# Side-chain swaps in a minibinder against a DUF4902 protein

The target is a bacterial DUF4902 domain-containing protein.

Target sequence: MEFFAIADIQTTPEQLQQLSVDKLNEYCADIEKVLHVEHENSSSIYCIWGEFTVHRQLINGGVRFSMPTCPNAFVWTITTGFDPAPEKVVIHGTINRTDHDADFIESIALFLDAWKAGLKRHFVDAG

Starting minibinder, 68 residues: RKAFPFEWRGRTIILDAENIREIEYFLAHLVLQEGMTEEEAEDVLRQARETGQEELARAVEEVIRRLR

Backbone model:
Amino acid sequence: MEFFAIADIQTTPEQLQQLSVDKLNEYCADIEKVLHVEHENSSSIYCIWGEFTVHRQLINGGVRFSMPTCPNAFVWTITTGFDPAPEKVVIHGTINRTDHDADFIESIALFLDAWKAGLKRHFVDAG
Amino acid sequence: RKAFPFEWRGRTIILDAENIREIEYFLAHLVLQEGMTEEEAEDVLRQARETGQEELARAVEEVIRRLR
């Protein structure tokens, strides 16, 4: 099952690649706090589903975050610079199941919407 | 917040969009980056109509018109 959110955010792949695991709660309101930072590509967080480890990986166009401790294998990517609108940011989430209750499906969509809002604030805040 | 679910190439896709322009942009992205065909877009249009998703249907109609 895949989730997409589109954001009109002025940024670059390189700026998205600077999103860090120690500031996850600043990018997403559904992440209450970062509990511990293991290294630049790994932290533990408390969020709406509880406590999870988050891994960070650089990809073409931006960054991937994954929850290796999540039983649904939740992964989300944040990318920009692709046609037809290279100025748009695409937030793409995936889980490894398609048969979930409606509340859980909605919670994933809300999590990505919170990322959209947090990223809009992060990149437009200088204006 | 509005969620727009559809099936495409065996993928269950849930698009979070605030307005019809974001839906149109996402569909155009699927066309250019993932090669969505006119026939596939017509199938998404049928899904949107069958599920009462009027904004998705309008956005897909616009994308189909641009493909022609």
């Amino acid at each position: 099952m895949e989730f997409f959110a589109i954001a009109d955010i002025q940024t670059t792949p390189e700026q998205l690649q600077q999103l860090s695991v120690d500031k996850l709660n600043e990018y997403c309101a559904d992440i209450e706090k970062v509990l511990h930072v293991e290294h630049e590509n790994s932290s533990s967080i408390y969020c709406i589903w509880g406590e999870f480890t988050v891994h960070r990986q650089l990809i073409n166009g931006g960054v991937r975050f994954s929850m290796p401790t999540c039983p649904n294998a939740f992964v989300w990517t944040i990318t920009t610079g692709f046609d037809p609108a290279p100025e748009k940011v695409v937030i793409h989430g995936t889980i490894n199941r398609t048969d979930h209750d409606a509340d859980f499906i909605e919670s994933i969509a809300l999590f990505l919407d919170a990322w959209k809002a947090g990223l809009k604030r992060h990149f437009v805040d200088a204006g | 917040r509005k969620a727009f679910p559809f099936e495409w190439r065996g993928r269950t896709i849930i698009l979070d969009a605030e307005n019809i322009r974001e839906i149109e942009y996402f569909l155009a992205h699927l066309v250019l980056q993932e090669g969505m065909t006119e026939e596939e877009a017509e199938d998404v249009l049928r899904q949107a109509r069958e599920t009462g998703q009027e904004e998705l249907a309008r956005a897909v109609e616009e994308v189909i018109r641009r493909l022609r």

All structures and binding effects here are model predictions, and experiments might show something different.

## L32H

Leu32, in the binder's first helix, rests against Asp83 and Pro84 in a target loop. With histidine in its place, the design is predicted to bind far better than the start.

His32 touches the same residues, while binder Tyr25 loses contact with Pro84. A polar ring may suit the charged aspartate better than leucine does, though the contacts alone do not explain the gain. This design becomes the reference, the best so far, on which each new swap is made and judged.

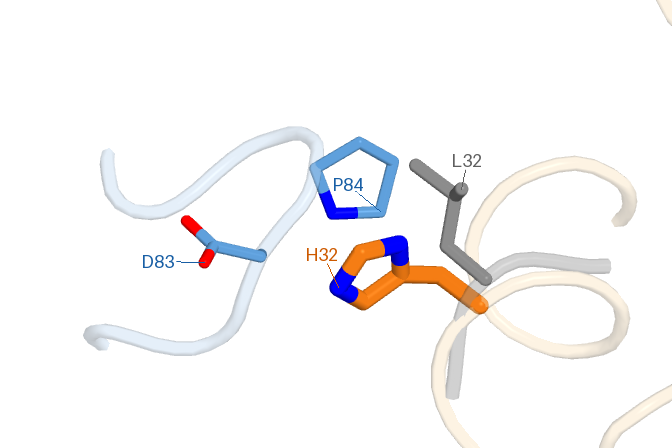
L32H beside target Asp83 and Pro84, with the old side chain in gray, the new one in orange and target residues in blue. These views use one predicted model apiece and draw its polar contacts as dashes; some don't hold up in repeat predictions, and the text doesn't count them.

## E22W

Glu22, on the same binder helix, forms a salt bridge with target Lys116. Swapping it for tryptophan makes predicted binding much weaker.

The model finds no reliable placement for this binder. The swap removes a charge and adds a bulky ring, and either could be responsible. The reference keeps Glu22.

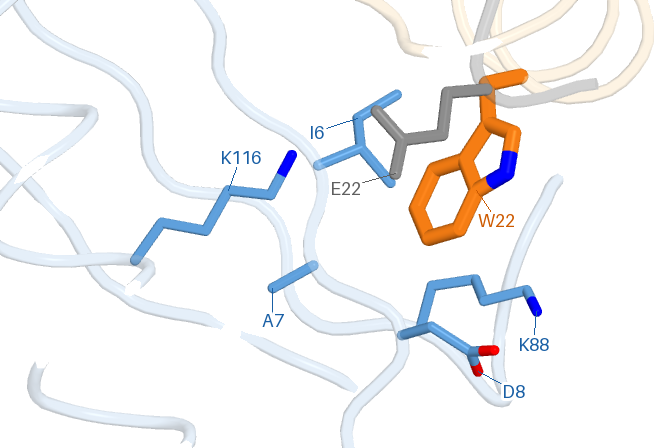
E22W with target Ile6, Asp8, Lys88 and Lys116.

## F26Q

The binder's helical Phe26 lies against Phe4 and Ile6 on a target strand. A design with glutamine here is far less likely to bind, by the model.

No trustworthy complex emerges. A polar amide is probably a poor partner for these two hydrophobic side chains, and the swap is dropped.

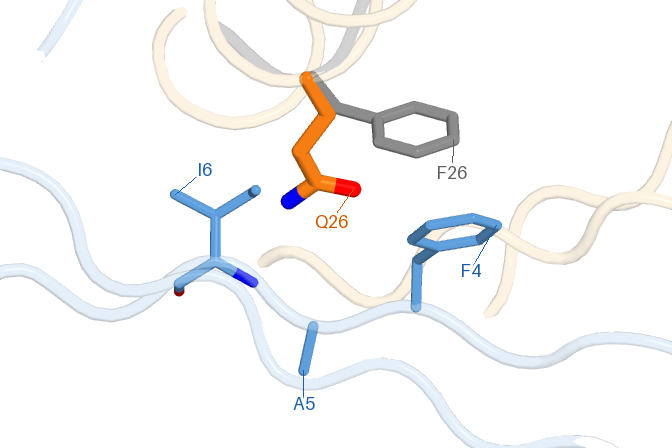
F26Q laid onto the reference pose, with target Phe4, Ala5 and Ile6.

## L15Y

Leu15, in the binder's second strand, also touches target Phe4. The predicted effect of replacing it with tyrosine is strongly negative.

The binding geometry becomes uncertain, so new contacts cannot be assigned. The larger, hydroxyl-bearing ring may not fit the space that leucine fills. Leu15 stays.

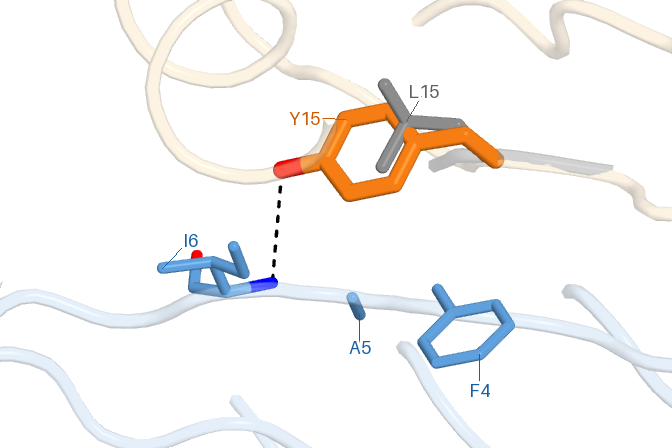
L15Y next to target Phe4, Ala5 and Ile6.

## I14H

Binder Ile14 contacts target Met1 and Phe3, and its backbone hydrogen-bonds to Glu2 and Phe4, pairing a strand from each protein. With histidine here, the design is predicted to bind worse.

His14 keeps the same neighbors and backbone bonds. The cost therefore seems to lie in the side chain, with polar histidine matching this oily patch less well. Isoleucine is retained.

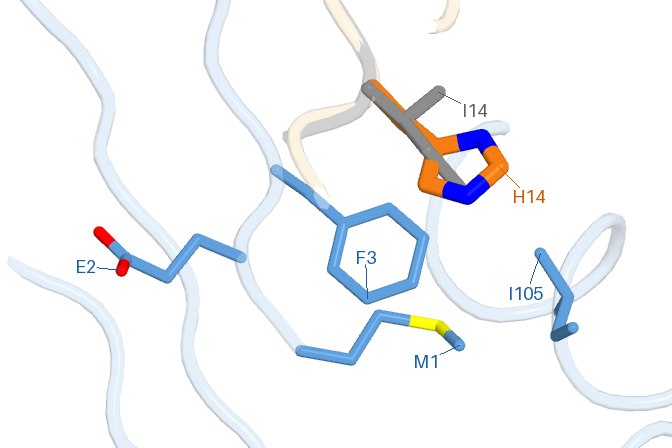
I14H among target Met1, Glu2, Phe3 and Ile105.

## Y25I

In the reference, Tyr25 on the binder helix leans on target Lys88. Predicted binding is much weaker when it becomes isoleucine.

Ile25 meets target Ile6 and Ala85 instead, and the binder shifts. Its Glu22 gains contact with target Ile6, and its His29 with target Phe4 and His92. Meanwhile its Thr12 and Ile14 leave target Met1, and its Arg1 leaves Asp113. The tyrosine may help hold this reference in a favorable orientation, so that the new contacts are poor compensation. The swap is set aside.

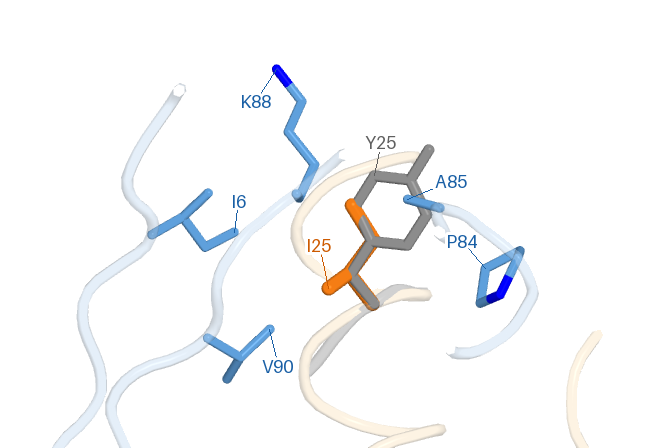
Y25I with the old binder laid onto the new pose, near target Ile6, Ala85 and Lys88.

## E22Q

This design trades binder Glu22, the salt-bridge partner of target Lys116, for glutamine, which is similar in size but neutral. The model rates it far less likely to bind.

Gln22 touches target Ile6 and hydrogen-bonds to Asp8, and binder Asp16 gains contact with target Ala5, but the bridge is gone. Since glutamine and tryptophan both fare badly, lost charge is the simplest shared explanation. Glu22 remains.

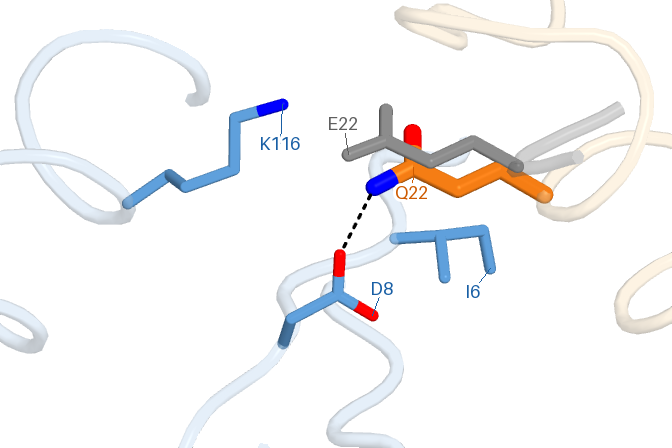
E22Q with target Ile6, Asp8 and Lys116.

## Y25M

Binder Tyr25, which lies against target Lys88, now becomes methionine. The predicted effect is large and negative.

The model cannot place this binder with confidence. A flexible hydrophobic chain apparently does not replace the support of a rigid ring in this setting, and the reference is unchanged.

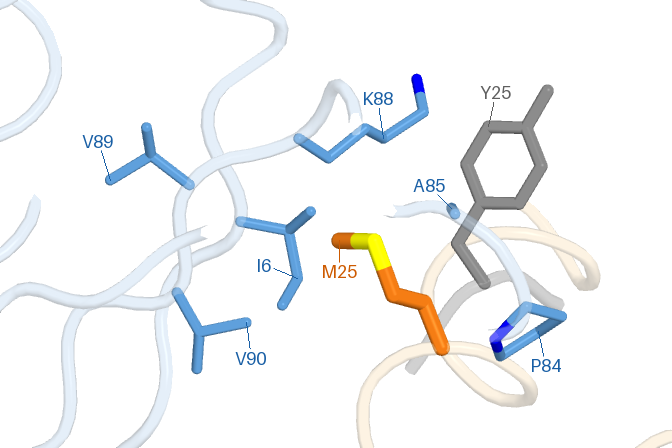
Y25M near target Ile6, Pro84, Ala85, Lys88 and Val90.

## E18Q

Glu18, in a binder loop, forms a salt bridge with target Lys116 but also sits near the like-charged Asp113. Swapping it for glutamine gives weaker predicted binding.

Gln18 only grazes Lys116. Neutralizing the side chain removes both an attraction and a repulsion, and the result suggests that the attraction matters more. The glutamate is kept.

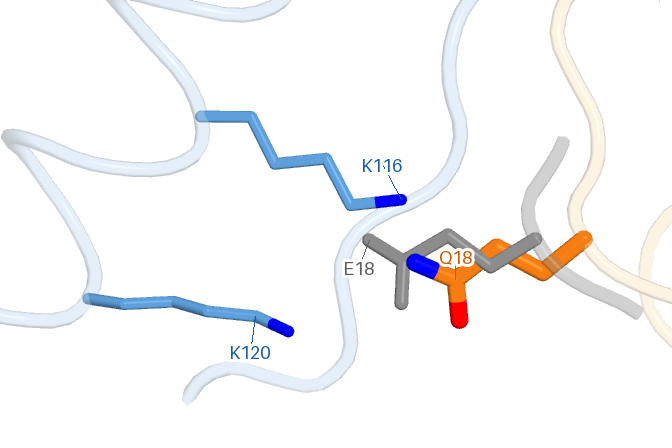
E18Q beside target Lys116 and Lys120.

## Y25Q

Here glutamine replaces binder Tyr25 at its contact with target Lys88. The design is predicted to bind far worse.

Gln25 still touches Lys88, so the contacts do not account for the drop. Together with isoleucine and methionine, it suggests that this reference depends on the broad aromatic ring, which stays.

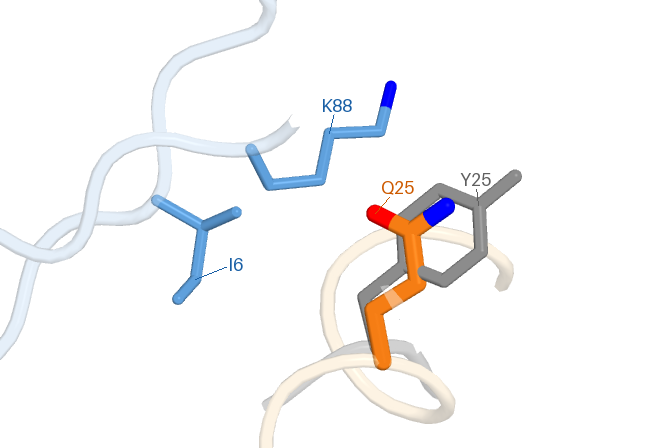
Y25Q with target Ile6 and Lys88.

## R1Y

Arg1, at the binder's amino terminus, rests on Asp113 in a target helix. With tyrosine there, predicted binding is about the same.

Tyr1 lies against target Ala109 and Leu110 instead. One contact may offset the other, or the chain end may contribute little either way. The reference keeps arginine.

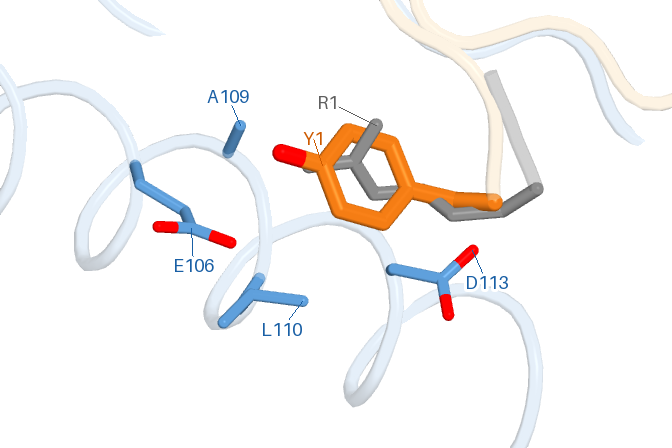
R1Y alongside target Glu106, Ala109, Leu110 and Asp113.

## F26L

Binder Phe26, which contacts target Phe4 and Ile6, is swapped for leucine. By the model, this design is far more likely to bind.

Leu26 touches both residues and Ala5 as well. Elsewhere, binder Ile13 reaches target Glu2, binder Glu22 reaches Ile6, and binder Leu30 reaches Phe4. Binder Glu18 is also no longer close to target Asp113. A smaller side chain that, unlike glutamine, remains hydrophobic probably lets the surfaces settle together. This design is the new reference.

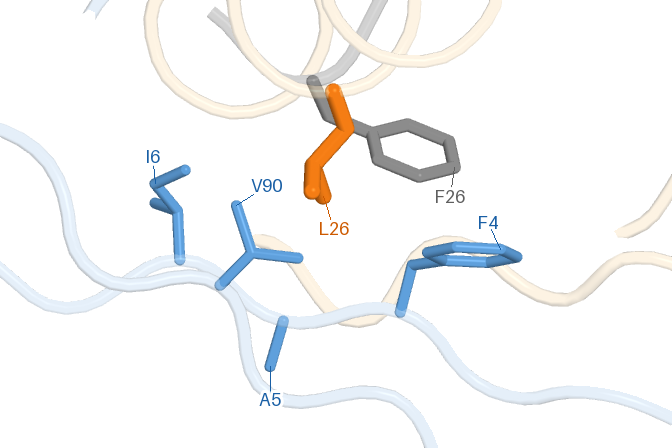
F26L facing target Phe4, Ala5, Ile6 and Val90.

## D16L

Asp16, on the binder strand, makes a backbone hydrogen bond with target Phe4, and its charge lies near target Asp113. The predicted effect of a swap to leucine is positive.

Leu16 preserves the backbone bond and nestles against target Phe3, Ala109 and Leu112. Relief of charge repulsion and added hydrophobic packing may both help, and this swap cannot separate them. D16L joins L32H and F26L in the reference.

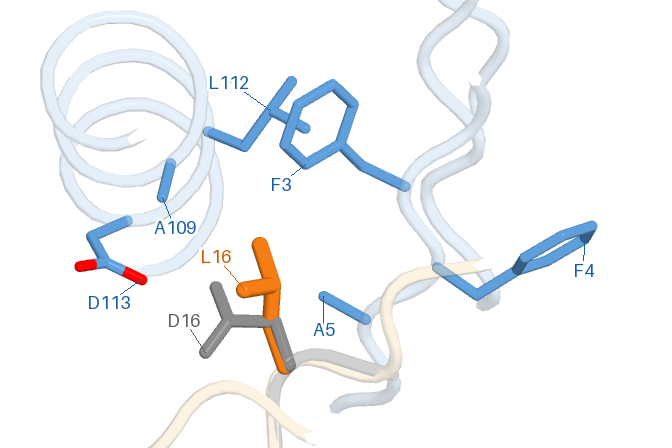
D16L among target Phe3, Phe4, Ala109, Leu112 and Asp113.

## Y25I with Leu16 and Leu26

Binder Tyr25 now touches target Ile6, Ala85 and Lys88, and is again replaced by isoleucine. The design is predicted to bind about as well as the reference.

Ile25 retains the Ile6 and Lys88 contacts. Binder Arg1 stops packing against target Asp113, and binder Glu22 loses its bridge to Lys116. The two added leucines may anchor the interface enough to make both the ring and that bridge less important. A swap's cost can thus depend on the surrounding sequence. With no gain, Tyr25 stays.

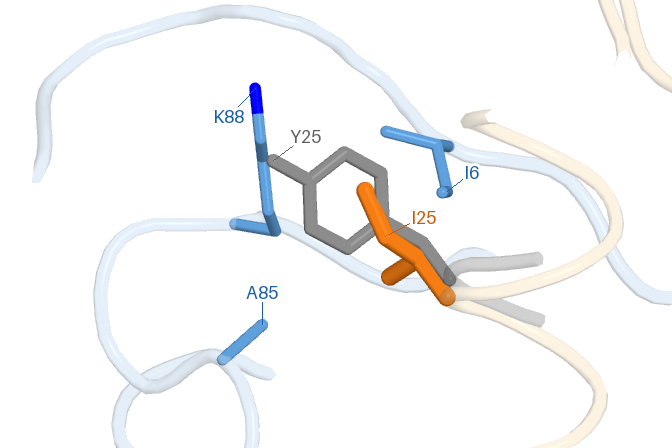
Y25I beside target Ile6, Ala85 and Lys88.

## R11E

Arg11, on the binder strand, forms a salt bridge with target Glu2. Reversing its charge with glutamate leaves predicted binding essentially unchanged.

Glu11 sits near the like charge of Glu2 but hydrogen-bonds to the backbone of target Met1. The new bond may compensate, or the original bridge may be worth little. The swap is not carried forward.

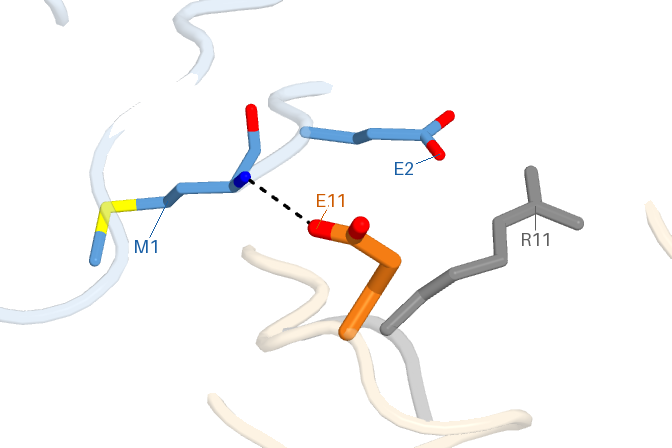
R11E with target Met1 and Glu2.

## L26F

Binder Leu26, in contact with target Phe4, Ala5 and Ile6, is returned to phenylalanine, now with Leu16 present. This design is predicted to bind worse.

Phe26 touches the same residues, so reaching Ala5 does not itself explain leucine's advantage. However, binder Ile13, Glu22 and Ala28 lose their packing against target Glu2, Ile6 and Pro84, respectively, and Glu22 approaches the like-charged target Asp8. The larger ring plausibly hinders the fit of other residues. Leu26 is retained.

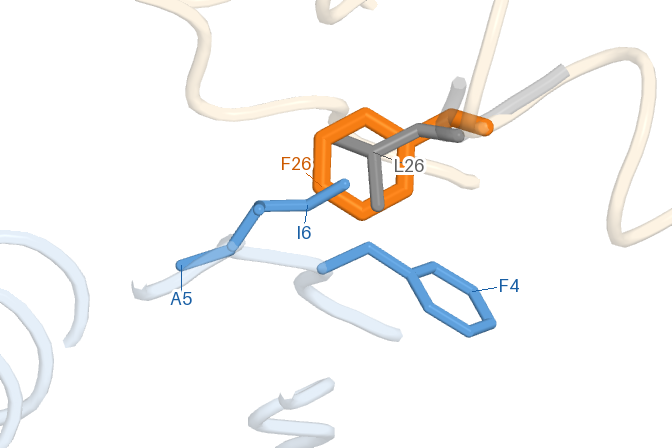
L26F against target Phe4, Ala5 and Ile6.

## The resulting design

The best design overall carries L32H, F26L and D16L. It is predicted to bind far better than the start, with a confidently modelled interface.

Final sequence: RKAFPFEWRGRTIILLAENIREIEYLLAHLVHQEGMTEEEAEDVLRQARETGQEELARAVEEVIRRLR

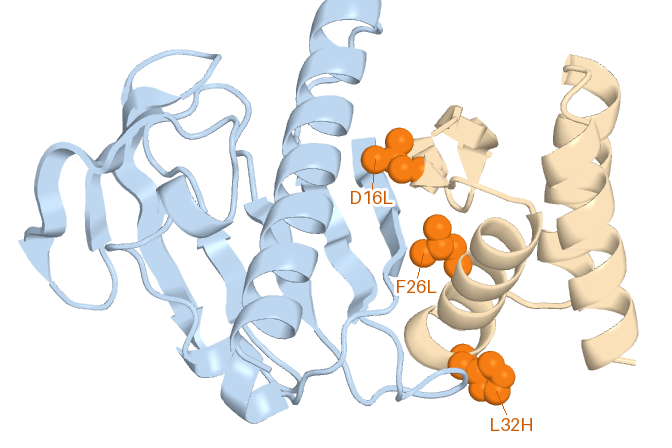
The final complex, with the target in pale blue, the binder in pale orange and its changed side chains, Leu16, Leu26 and His32, as orange spheres.

## What this target wants from a binder

The predictions favor a binder strand that pairs, through the backbone of positions 12, 14 and 16, with target Glu2 and Phe4. Aliphatic side chains suit this strand: Ile14 against target Met1 and Phe3, Leu15 against Phe4, and Leu16 against Phe3, Ala109 and Leu112.

On the binder helix, they favor a medium-sized hydrophobic residue, leucine, at 26, and histidine over leucine at 32, beside target Asp83 and Pro84. Tyrosine is the safest choice at 25, although isoleucine is tolerated once Leu16 and Leu26 are present. Glutamates at binder positions 18 and 22 complement target Lys116, while positions 1 and 11 each tolerate the swap tried.

By the model, the binder should avoid histidine at 14, tyrosine at 15, an acid at 16, loss of charge at 18 or 22, and a polar or bulky aromatic side chain at 26.